The target is the HTH gntR-type domain of GabR, a transcriptional regulator from Bacillus subtilis.

Target sequence: DYIYQQIYQKLKKEILSRNLLPHSKVPSKRELAENLKVSVNSVNSAYQQLLAEGYLYAIERKGFFVEEL

Starting antibody Fv, numbered sequentially along each chain: VH: QVQLVESGGGVVRPGRSLRLSCAASGFTFSDYNFNWVRQAPGKGLEWVAYILPVPSATYYRDSVKGRFTISRDDSKNTLYLQMNSLRTEDTAVYYCARGLELGSRFASLSRAMAVWGLGTTVTVSS VL: DIVMTQSPLSLSVTPGEPASISCRSSQSLEYIFIVSLLDWYLQKPGHSPQLLIYLASTRASGVPDRFSGSGSGTEYTLKISRVEAEDVGVYYCMQGKHVPFTFGQGTKLEIK

Every structure and effect described here was computed by a predictive model, not measured.

The first mutant combined heavy Leu52Ile with light Ile32Leu and Phe33Gly, and computed binding probably went down. Heavy Ile52 stayed against target His23 and Ser24, while light Leu32 shifted toward target Lys10. Glycine gave up the phenyl ring's packing against target Lys10 and Leu36, a plausible cost. The starting design remained the parent sequence.

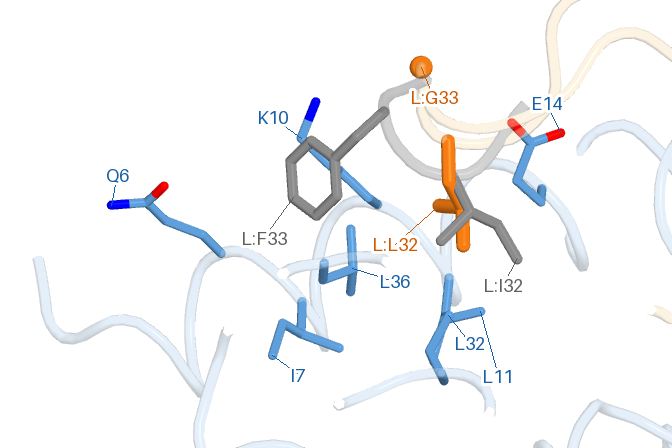
Light Ile32Leu and Phe33Gly near target Lys10, Leu11 and Leu36, with old side chains gray, new ones orange and target residues blue. Only one of the repeated predictions is pictured each time, with dashes for its possible hydrogen bonds; only those that persist from model to model count as bonds in the text.

Light Glu30His, Ile34His and His98Ser left predicted binding about the same and were not kept. Position 30 stayed off the target, His34 moved from target Asn35 to Leu36, and Ser98 lost the hydrogen bond to target Asn19. A new bond from heavy Arg105 to target Asn35 may have compensated.

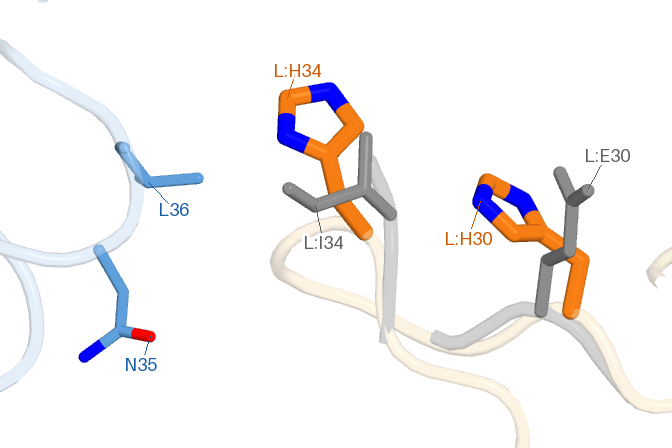
Light Ile34His and Glu30His, shown with target Asn35 and Leu36.

With heavy Val54Phe and Tyr59Ile plus light Lys97Met, the antibody was predicted to bind far worse. Heavy Phe54 remained peripheral, and light Met97 still met target Asn19. Heavy Ile59 rested on target Leu21 but had no hydroxyl to bond with the Pro22 backbone, which may explain part of the drop.

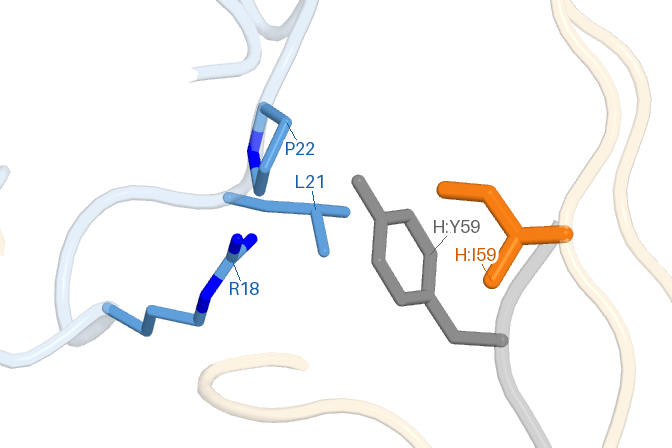
Heavy Tyr59Ile beside target Arg18, Leu21 and Pro22.

Heavy Tyr59Asp and Ser108Tyr with light Lys97Asn were predicted to destabilize the complex. Asp59 formed a salt bridge with target Arg18, while Tyr108 and Asn97 hydrogen bonded to target Glu31 and Asn19, respectively. These gains apparently could not replace the old tyrosine's packing on target Leu21 and the bonds to the target backbone at Pro22 and Lys25.

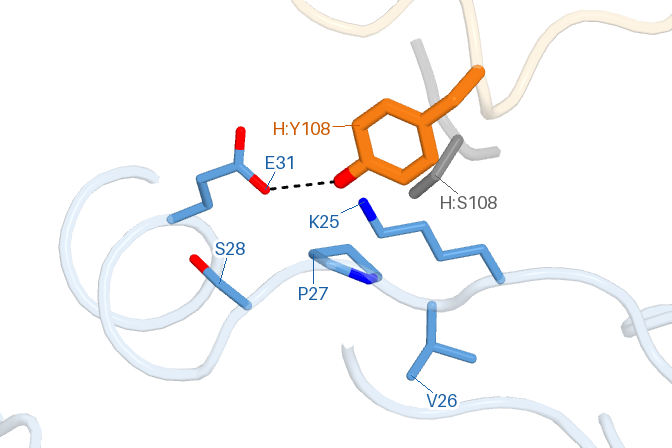
Heavy Ser108Tyr with target Lys25, Pro27 and Glu31.

A mutant carrying heavy Arg105Thr and Leu109Tyr with light Lys97Asn and Val99Met was far less likely to bind, by the model. It could not be placed reliably on the target, so its contacts are unknown. Heavy Leu109 and light Val99 had covered target Pro27 and Leu21, where larger side chains may fit poorly.

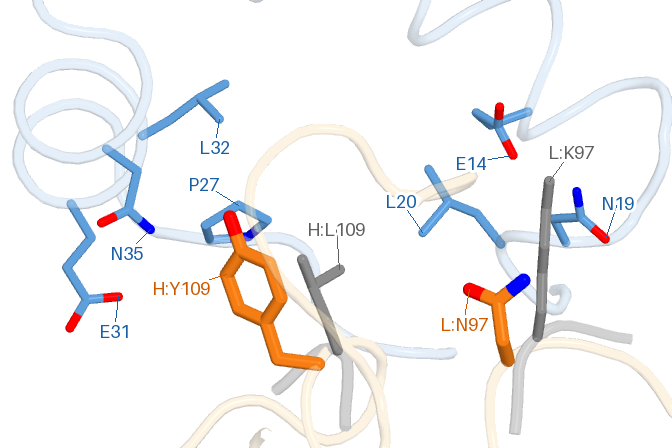
Heavy Leu109Tyr and light Lys97Asn, shown with target Asn19 and Pro27.

Pairing heavy Phe106Leu with light Ile32Leu sent computed binding down. Phe106 had lain against target Pro27, Glu31 and Asn35, with a backbone hydrogen bond to Glu31, whereas leucine only grazed Asn35. Light residue 32 moved from target Leu11 and Leu32 to Leu20 and Pro27, suggesting that both loops had settled differently.

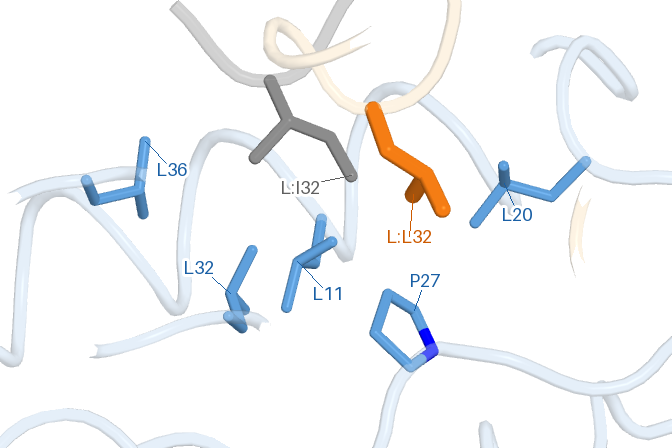
Light Ile32Leu among target Leu11, Leu20, Pro27 and Leu32.

Pairing heavy Phe106Leu with light Tyr31Leu gave a mutant predicted to bind far more tightly, and it became the parent sequence. This time Leu106 preserved the phenylalanine's contacts, and Leu31 sat against target Glu14, Asn19 and Leu20 as tyrosine had. New hydrogen bonds joined the light Ile32 backbone to target Glu14 and heavy Arg105 to target Asn35. Smaller side chains may have let the loops seat better, though neither swap was tested alone.

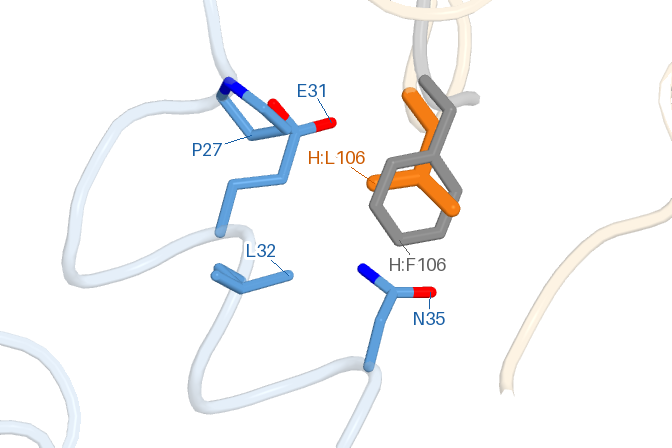
Heavy Phe106Leu beside target Pro27, Glu31 and Asn35.

Heavy Arg105Pro with light Ile32Leu and His98Gln made little difference to computed binding, so the parent sequence stood. Pro105 and Gln98 gave up hydrogen bonds to target Asn35 and Asn19, while light Leu32 lay along target Lys10, Leu11 and Glu14. Either those bonds mattered little or the new packing offset them.

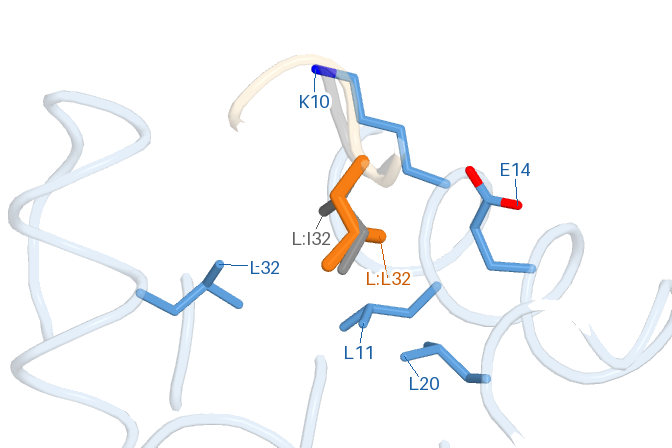
Light Ile32Leu with target Lys10, Leu11 and Glu14.

Next came heavy Val54Ile, Ser104Asn and Ser108Trp, a combination predicted to bind more weakly. Positions 54 and 104 made little contact before or after. Trp108 still touched target Lys25 but lost serine's bond to its backbone, and heavy Pro55 left target Tyr57, Ile59 and Phe65. Either loss could have contributed.

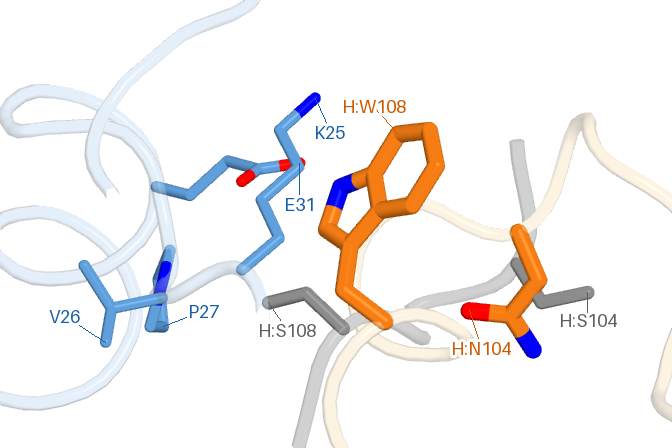
Heavy Ser108Trp and Ser104Asn near target Lys25 and Glu31.

Predicted binding held roughly steady with heavy Val54Thr and light Leu31Phe, and neither was carried forward. Thr54 had no lasting contact, and Phe31 matched leucine's packing against target Glu14, Asn19 and Leu20. An aromatic ring thus seemed tolerable there, hinting that the original tyrosine's hydroxyl, more than its size, had been a drawback.

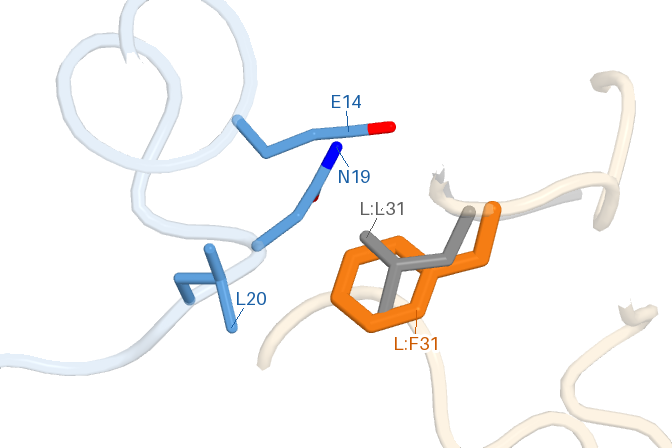
Light Leu31Phe beside target Glu14, Asn19 and Leu20.

Heavy Pro53Tyr with light Glu30Val, Ile32Leu and Lys97Leu was predicted to bind slightly better, and all four swaps entered the parent sequence. Tyr53 and Val30 only brushed the target, and Leu97 kept lysine's contact with target Asn19. Light Leu32 traded packing on target Leu20 for Lys10 and Glu14. Removing light Glu30's negative charge near target Glu14 may have helped, but no swap can be singled out.

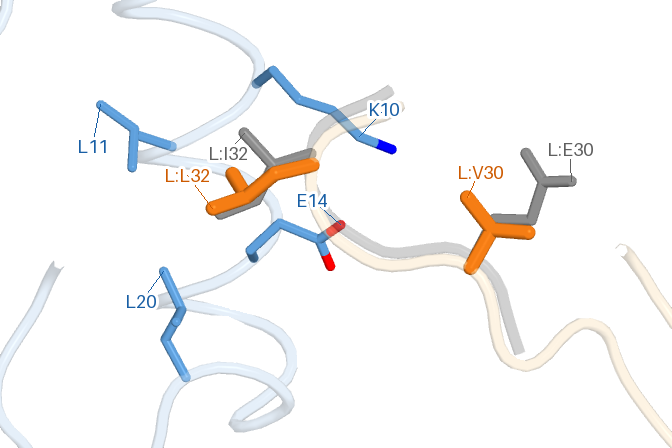
Light Ile32Leu and Glu30Val near target Lys10, Leu11 and Glu14.

Heavy Pro55Trp and Ser104Asn left computed binding essentially unchanged and were set aside. Trp55 stayed on target His23 and added a hydrogen bond to Tyr57, while Asn104 remained at the margin. Heavy Val54 also reached target Ile59 and Phe65. The contacts do not explain why these additions brought no gain.

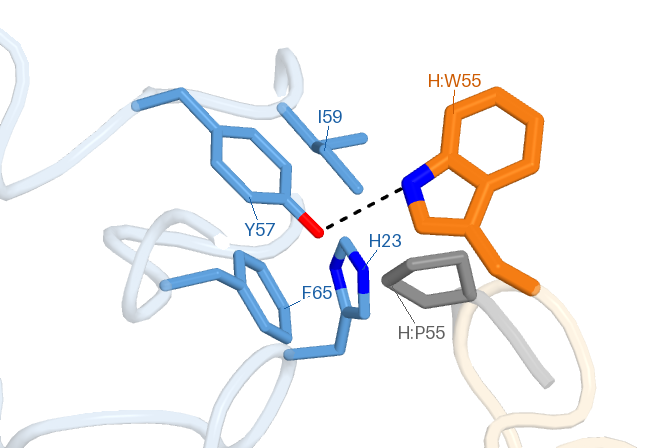
Heavy Pro55Trp with target His23, Tyr57, Ile59 and Phe65.

After heavy Pro55Arg and Ser108Gly with light Leu31Phe, computed binding fell sharply. Arg55 added contact with target Tyr57, and Phe31 with target Asn19. Glycine, however, lost the bond to the target Lys25 backbone, and heavy Leu106 slipped off target Pro27. Losing the serine may have loosened that loop.

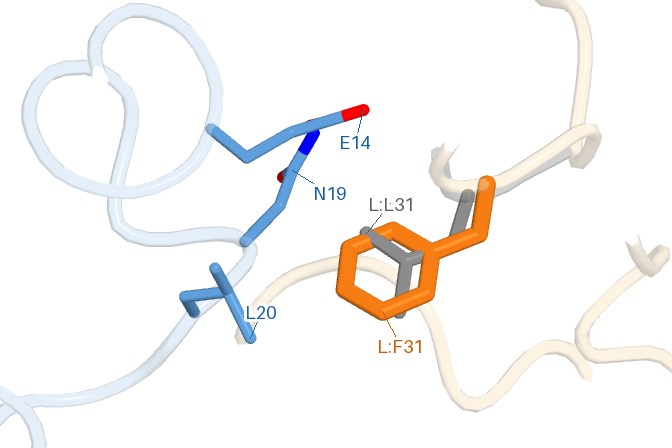
Light Leu31Phe, shown with target Glu14, Asn19 and Leu20.

Heavy Leu109Trp and light Leu32Gln were predicted to destabilize the complex greatly. Trp109 spread beyond target Pro27 onto Leu20 and Leu32, and Gln32 added a bond to the target Lys10 backbone. Yet heavy Ser108 and Arg105 lost their bonds to target Lys25 and Asn35. The bulky ring may have displaced its loop, and polar glutamine may have been a poor neighbor for target Leu11.

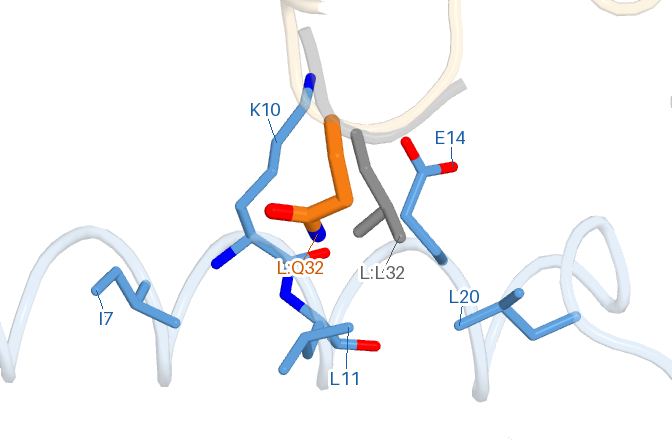
Light Leu32Gln among target Lys10, Leu11 and Glu14.

The mutant with heavy Pro55Arg plus light Phe33Lys and His98Arg was predicted to bind slightly more tightly and became the parent sequence. Arg55 lay against target His23 and Tyr57 and formed a salt bridge with Glu67, while heavy Val54 gained target Ile59 and Phe65. Arg98 maintained the hydrogen bond to target Asn19. Lys33 kept contact with target Lys10 despite their like charges, a possible penalty that the gains may have outweighed.

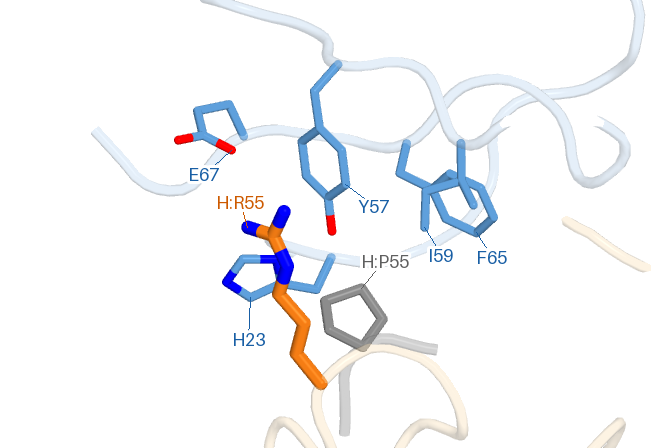
Heavy Pro55Arg beside target His23, Tyr57 and Glu67.

Heavy Ser104Lys and Arg105Leu with light Leu31Lys and Leu97Tyr made the antibody far less likely to bind, by the model. Both heavy positions stayed peripheral, and Tyr97 added a hydrogen bond to target Asn19. Lys31 bonded to that residue's backbone but abandoned leucine's packing on target Glu14, Asn19 and Leu20. That loss, along with the broken bond from heavy Ser108 to target Lys25, plausibly drove the decline.

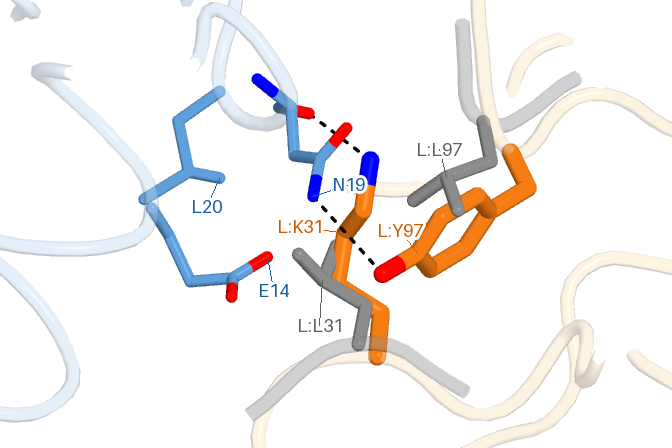
Light Leu31Lys and Leu97Tyr near target Glu14, Asn19 and Leu20.

The best design overall carried heavy Pro53Tyr, Pro55Arg and Phe106Leu with light Glu30Val, Tyr31Leu, Ile32Leu, Phe33Lys, Lys97Leu and His98Arg. It was predicted to bind far better than the start, with a confidently modelled interface.

Its sequence: VH: QVQLVESGGGVVRPGRSLRLSCAASGFTFSDYNFNWVRQAPGKGLEWVAYILYVRSATYYRDSVKGRFTISRDDSKNTLYLQMNSLRTEDTAVYYCARGLELGSRLASLSRAMAVWGLGTTVTVSS VL: DIVMTQSPLSLSVTPGEPASISCRSSQSLVLLKIVSLLDWYLQKPGHSPQLLIYLASTRASGVPDRFSGSGSGTEYTLKISRVEAEDVGVYYCMQGLRVPFTFGQGTKLEIK

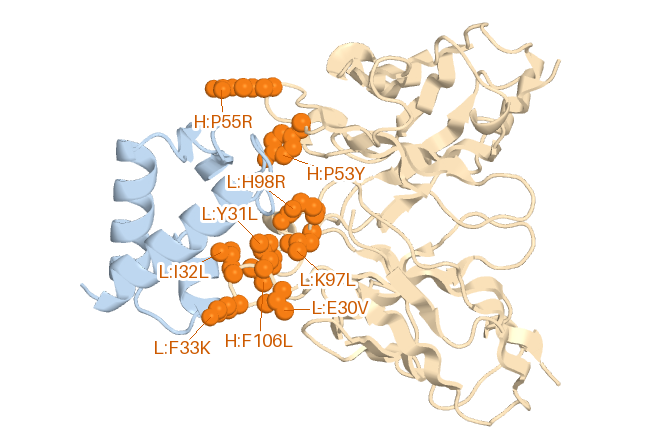
The whole final complex, with the target pale blue, the antibody pale orange and side chains that differ from the start as orange spheres.

Against this target, the predictions favor moderately sized hydrophobic side chains at the main packing sites: leucines at light 31 and 32 against target Leu11, Glu14 and Leu20, and at heavy 106 and 109 around target Pro27. They also favor hydroxyl groups that reach the target backbone, with heavy Tyr59 bonding to Pro22 and heavy Ser108 to Lys25. In the best design, heavy Tyr50, heavy Arg111 and light Val99 surrounded target Leu21, light Leu97 and Arg98 met target Asn19, and heavy Arg55 supplied a positive charge for target Glu67.

The predictions argue against replacing heavy Tyr59 or Ser108, putting a large aromatic at heavy 109, or placing lysine at light 31 or glutamine at light 32, although each of these came bundled with other swaps. Extra contacts alone were a poor guide, since several mutants gained hydrogen bonds or salt bridges while losing existing contacts and were predicted to bind worse.